Student: The target is a bacterial polymerase nucleotidyl transferase domain-containing protein: MSIPATHILKIRPICAKYGVRSLAIFGSTARGEASSDSDVDMLVTFSRPVSFLTLVALERELTEMLGREVDLQTEAALSPYLRDRILKDRQVVYAA

The starting antibody Fv is: VH: QVQLVQSGAEVKKPGASVKVSCKASGYTITKYALNWMRQAPGQGLEWMGWIRRYSGEITYADKFQGRVTFTLDTSISTAYMELSRLRSDDTAVYYCARTTGLEPLPPKYWGQGTLVTVSS VL: DVVMTQSPLSLPVTLGQPASISCRSSQSLLNSDGTSMLHWYLQKPGQSPQLLIYLVSMRESGVPDRFSGSGSGTDFTLKISRVEAEDVGVYYCMQRSLGPPTFGQGTKLEIK

Predicted complex (target, then binder):
Amino acid sequence: MSIPATHILKIRPICAKYGVRSLAIFGSTARGEASSDSDVDMLVTFSRPVSFLTLVALERELTEMLGREVDLQTEAALSPYLRDRILKDRQVVYAA
Amino acid sequence: QVQLVQSGAEVKKPGASVKVSCKASGYTITKYALNWMRQAPGQGLEWMGWIRRYSGEITYADKFQGRVTFTLDTSISTAYMELSRLRSDDTAVYYCARTTGLEPLPPKYWGQGTLVTVSS
Amino acid sequence: DVVMTQSPLSLPVTLGQPASISCRSSQSLLNSDGTSMLHWYLQKPGQSPQLLIYLVSMRESGVPDRFSGSGSGTDFTLKISRVEAEDVGVYYCMQRSLGPPTFGQGTKLEIK
């Protein structure tokens, strides 16, 4: 299961508000294999460094908008065990 | 739905070991950190340690170092906490609890708890 | 380890009245980015702990807005603007800013 197009349009103003440079979906949602109740894996980059509180606020707002739990990750926090798979599978949904 | 289901209550004698299971459903168990806590009857909560997301790196609280072992069987989505050389003051309800993706955040999803009673 | 001290330990409250629970840490929980990893749980009778407030003041999804958190440094407060029967249980603060996670001893809220 992927993200509906109507939700992708709502991602844009949220990303702009938080200074997001790019937001991508990866994992089972990006592959269309997710159930309706599974979380959504997302990879974010910012135009400038942000506080942990900003990351939490962004994740919370994306979760509320989607109605599904979002697992928001930054490039620096990517697991080295999964890095190559994440970069290969990702689907960019916002770019500034 | 994220759910953590723990094994049933256990009664043990001093000096024995106990192994509590925590079966995860609704997510892939390696994806999020899993914490273990305990709560003695009528007492507060005590953190025992955790298994970190993806890497599986384990941290034990100093108090339990050398007596506790966390293991993970990903094929059945189940985590285990084994506590050895049990004493009467190890009588407690033991909990597994999962964090969210932003690791510094507190555990959000908790198992139902497993009562371990240590008595002679 | 950071010692978390709650007061009061027992809190009888009349239905509909406000309640306030204090949590004090032995060391400052203020991180360099201005955040504090100070959280509140409620354990209702016979249940597992449930997350109420995280990062001092952020309300977990589904938690009524009569619950609020505040504080900084070493002093933190959980407030309930109007106590309801379902609020009965033991409240714990928890820190994760410094060293291993540690909990307060709990505050038992009861309807008098």

Tutor: All structures and outcomes here come from computation, not measurement.

Student: Numbering each chain sequentially, the first round changes heavy-chain Pro104 to Gln and light-chain Met58 to Leu. What happens?

Tutor: Pro104 rests on target Phe52, and Met58 on target Leu53, Val56 and Arg60. The pair comes out ahead in the prediction and becomes the baseline. Gln104 keeps Phe52 and Leu58 keeps only Arg60, so the contacts don't explain the gain.

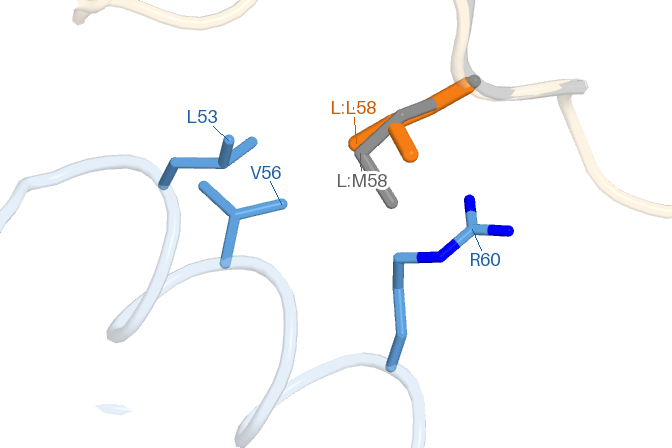
Light-chain Met58 (gray) to Leu (orange), with target Leu53, Val56 and Arg60 in blue. Each close-up shows one of several predicted models, with close polar atoms joined by dashes; the description keeps to bonds found in a majority of the models.

Student: What about light-chain Val56 to Ala?

Tutor: This valine has no lasting target contact. The prediction is level, so the baseline stays. Alanine makes none either, suggesting the position matters little.

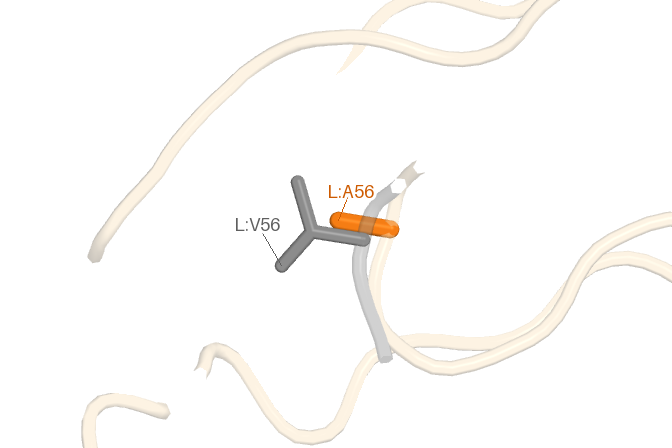
Light-chain Val56 to Ala, with no target residue close enough to draw.

Student: And heavy-chain Tyr54 to Met, Gly101 to His and Leu105 to Met, with light-chain Leu58 to Tyr?

Tutor: On the target, Tyr54 meets Ser79 and Leu82, Gly101 grazes Asp71, Leu105 covers Phe52 and Val56, and Leu58 meets Arg60. The set is a predicted loss. His101 hydrogen-bonds to target Glu59 and the Leu72 backbone, and Tyr58 to the Leu53 backbone, while Met105 loses Val56. Heavy-chain Tyr32 and Arg53 give up their bonds to target Asp39 and Asp71, which may outweigh the additions.

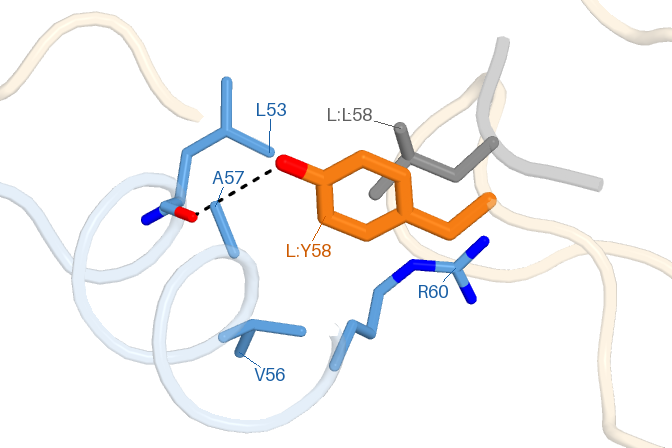
Light-chain Leu58 to Tyr, beside target Leu53, Val56 and Arg60.

Student: How does heavy-chain Gln104 to Phe fare?

Tutor: Gln104 lies against target Phe52. The change is predicted to weaken binding. The new ring meets the same residue, so contacts alone offer no reason.

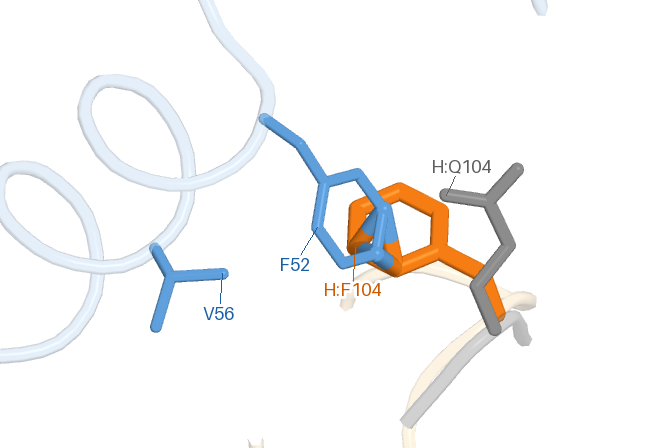
Heavy-chain Gln104 to Phe, near target Phe52 and Val56.

Student: Next are heavy-chain Gly101 to Arg and Tyr109 to Ile.

Tutor: Gly101 brushes target Asp71, and Tyr109 target Glu69. This pair comes out behind in the prediction. Arginine touches Asp71 without forming a salt bridge, and isoleucine has no stable contact. An unpaired charge may be costly, but neither change is isolated.

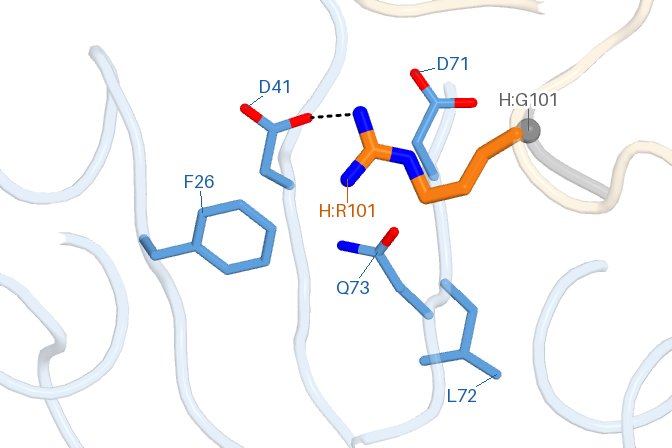
Heavy-chain Gly101 to Arg, among target Asp41, Asp71 and Gln73.

Student: What of heavy-chain Gln104 to Asn with light-chain Thr35 to Val?

Tutor: Both old residues touch target Phe52, and Thr35 also reaches Leu53. The result is a predicted loss. Asn104 keeps Phe52, Val35 keeps only Leu53, and light-chain Asp33 loses its hydrogen bond to the Phe52 backbone. The fit around this helix probably loosens.

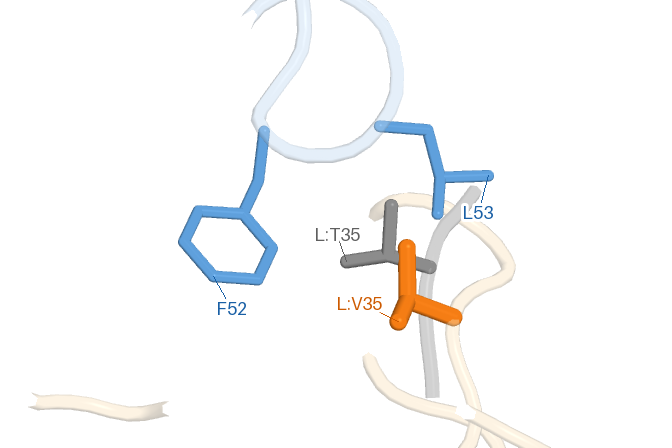
Light-chain Thr35 to Val, beside target Phe52 and Leu53.

Student: And heavy-chain Leu102 to Val plus Gln104 to Tyr?

Tutor: Leu102 nestles among target Phe52, Leu55, Val56 and Glu59, with Gln104 also against Phe52. The design falls far behind in the prediction. Its placement is too uncertain to describe contacts. Shortening one side chain while enlarging the other might spoil the fit.

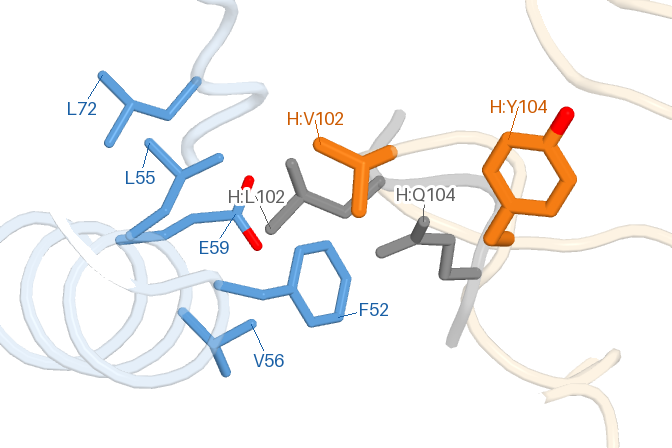
Heavy-chain Leu102 to Val and Gln104 to Tyr, with target Phe52, Leu55 and Val56.

Student: What about heavy-chain Ala33 to Ser and Thr100 to Lys, with light-chain Asp33 to Glu and Ser61 to Tyr?

Tutor: Only Asp33 engages the target consistently, at Ser51 and the Phe52 backbone. Together they give a predicted gain and form the new baseline. The antibody shifts: Lys100 forms salt bridges with target Glu59 and Glu69, while Tyr61 lies across Thr63, Arg68 and Glu69 and hydrogen-bonds to the Gly67 backbone. Ser33 stays unengaged, Glu33 only skims the target, and heavy-chain Arg53 loses its bridge to target Asp71. Charge pairing and added aromatic surface plausibly help, though no single change can claim the credit.

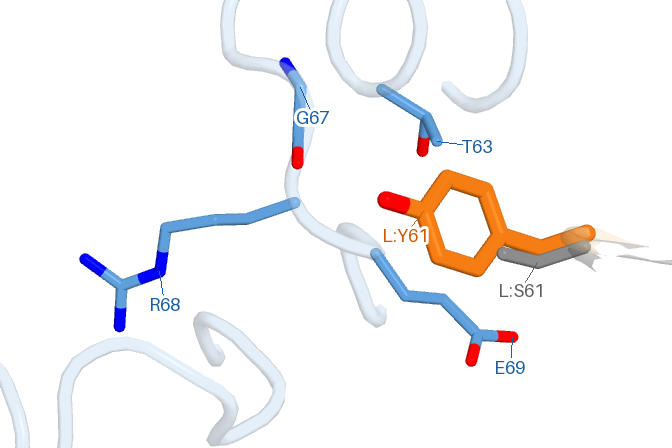
Light-chain Ser61 to Tyr by target Thr63, Gly67, Arg68 and Glu69, with the old binder overlaid on the new pose.

Student: Does heavy-chain Gly101 to Tyr matter?

Tutor: The glycine's backbone now hydrogen-bonds to target Asp71. Predicted binding is about the same, so glycine stays. Tyrosine reaches target Glu59, Asp71, Leu72 and Gln73, but heavy-chain Tyr32 trades its bonds to target Asp41 and Gln73 for Asp71. Gains and losses may cancel.

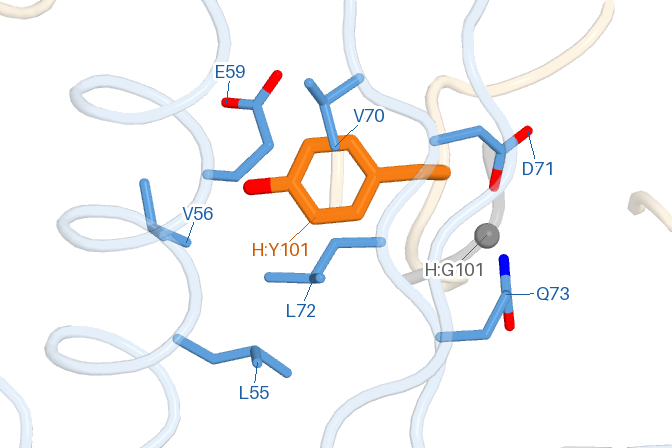
Heavy-chain Gly101 to Tyr, among target Glu59, Asp71, Leu72 and Gln73.

Student: And light-chain Glu60 to Asp?

Tutor: Glu60 sits near target Glu69, another negative charge. The prediction hardly moves, and the baseline holds. Aspartate is shorter but remains close, so any repulsion probably persists.

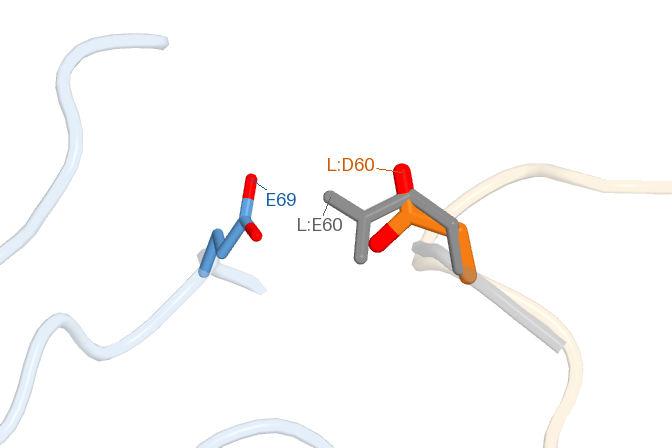
Light-chain Glu60 to Asp, near target Glu69.

Student: How about heavy-chain Gln104 to Val?

Tutor: Gln104 still leans on target Phe52. Valine comes out behind in the prediction. It keeps that contact, as phenylalanine does, so perhaps glutamine's length and polar tip suit this spot better than a hydrophobic group.

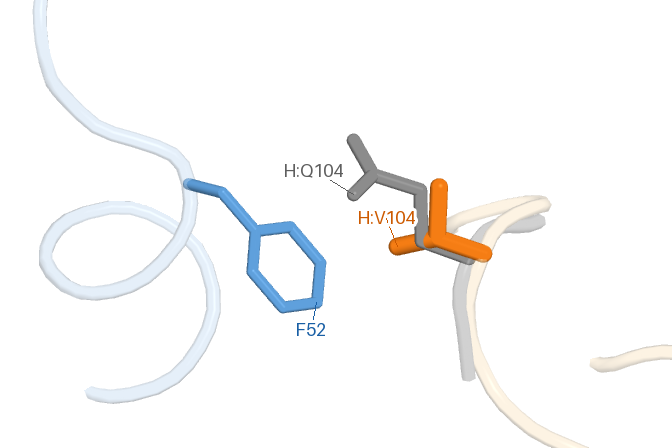
Heavy-chain Gln104 to Val, beside target Phe52.

Student: What follows from heavy-chain Tyr32 to Arg, Lys100 to His, Gly101 to Gln and Tyr109 to Ser?

Tutor: On the target, Tyr32 bonds to Asp41 and Gln73, Lys100 to Glu59 and Glu69, Gly101 to Asp71, and Tyr109 to Asp39. The predicted loss is large. Those bonds vanish, along with the backbone pairing of heavy-chain Leu102 with target Leu72. New salt bridges, from Arg32 to Asp71 and heavy-chain Arg98 to Asp39, apparently cannot replace that network.

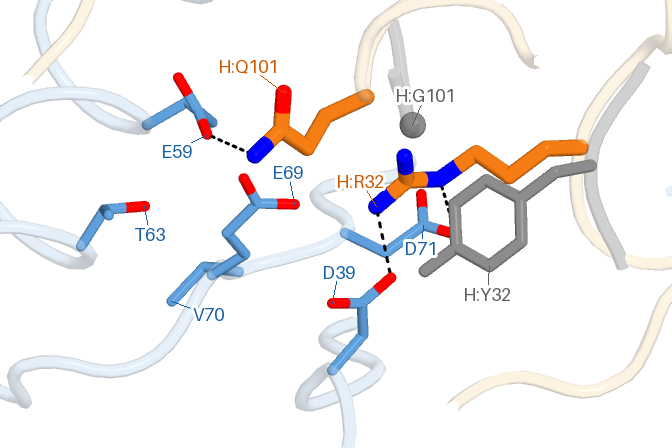
Heavy-chain Gly101 to Gln and Tyr32 to Arg near target Asp39, Glu59 and Asp71, with the old binder overlaid on the new pose.

Student: And heavy-chain Leu102 to Pro?

Tutor: Besides that backbone pairing, Leu102 fits against target Leu55, Val56 and Leu72. Proline is predicted to weaken binding greatly. It touches only target Phe52. Its short ring and lack of an amide hydrogen to donate probably cost both the hydrophobic fit and the backbone bond.

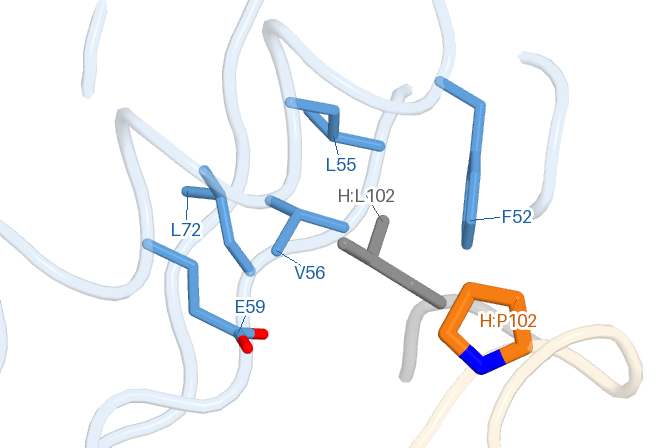
Heavy-chain Leu102 to Pro, among target Phe52, Leu55, Val56 and Leu72.

Student: What does heavy-chain Lys31 to Val do?

Tutor: Lys31, originally paired with target Asp39 and Asp41, now lies against Phe26 and Ile86. Valine is predicted to strengthen binding and joins the baseline. It touches Phe26, and its backbone hydrogen-bonds to target Gln73. Heavy-chain Arg53 also gains Gln73, though heavy-chain Tyr32 loses it and Lys100 releases target Glu59. A compact nonpolar residue likely suits these surroundings better than a charge.

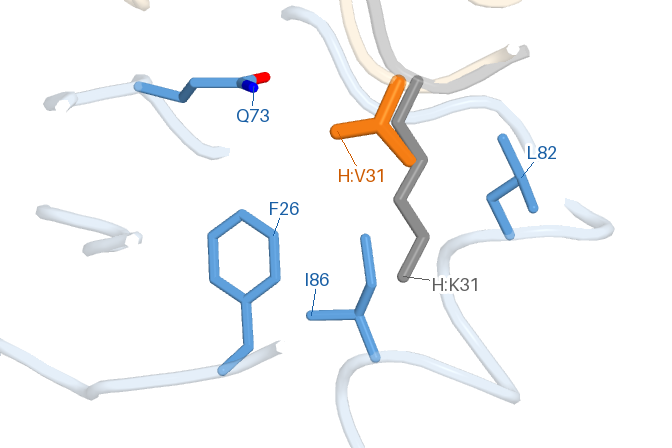
Heavy-chain Lys31 to Val, near target Phe26, Gln73 and Ile86.

Student: And heavy-chain Leu105 to Ile?

Tutor: Leu105 touches target Phe52. The prediction is essentially unchanged, so leucine stays. Isoleucine keeps that contact, suggesting either isomer serves.

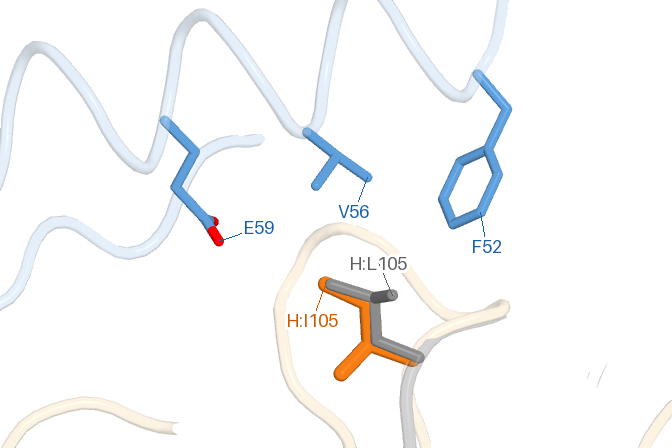
Heavy-chain Leu105 to Ile, with target Phe52, Val56 and Glu59.

Student: Which design is best overall?

Tutor: The one carrying heavy-chain Val31, Ser33, Lys100 and Gln104 with light-chain Glu33, Leu58 and Tyr61. It comes out far ahead of the start in the prediction, with a confidently modelled interface: VH: QVQLVQSGAEVKKPGASVKVSCKASGYTITVYSLNWMRQAPGQGLEWMGWIRRYSGEITYADKFQGRVTFTLDTSISTAYMELSRLRSDDTAVYYCARTKGLEQLPPKYWGQGTLVTVSS VL: DVVMTQSPLSLPVTLGQPASISCRSSQSLLNSEGTSMLHWYLQKPGQSPQLLIYLVSLREYGVPDRFSGSGSGTDFTLKISRVEAEDVGVYYCMQRSLGPPTFGQGTKLEIK

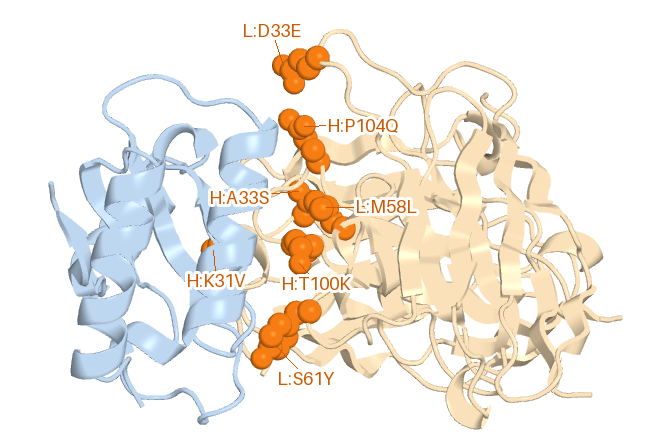
The final complex, target pale blue and binder pale orange, with changed side chains as orange spheres.

Student: So what does this target want?

Tutor: The predictions favor hydrophobic cover for the target helix bearing Phe52, Leu55 and Val56. Heavy-chain Leu102 is central, also pairing its backbone with target Leu72. Beside it, they favor glutamine at heavy-chain 104 and accept leucine or isoleucine at 105.

For the target's acidic Asp39, Asp41, Glu69 and Asp71, they favor well-placed donors and positive charges: heavy-chain Tyr32, Arg98, Lys100, Lys108 and Tyr109. Around these sit nonpolar heavy-chain Val31 against target Phe26, and aromatic light-chain Tyr61 by target Thr63 and Gly67, though only valine's benefit is isolated.

They argue against proline at heavy-chain 102, phenylalanine or valine at 104, and dismantling the polar network. No design with a larger residue at heavy-chain 101 comes out ahead, a reminder that extra contacts may achieve little when they displace existing hydrogen bonds.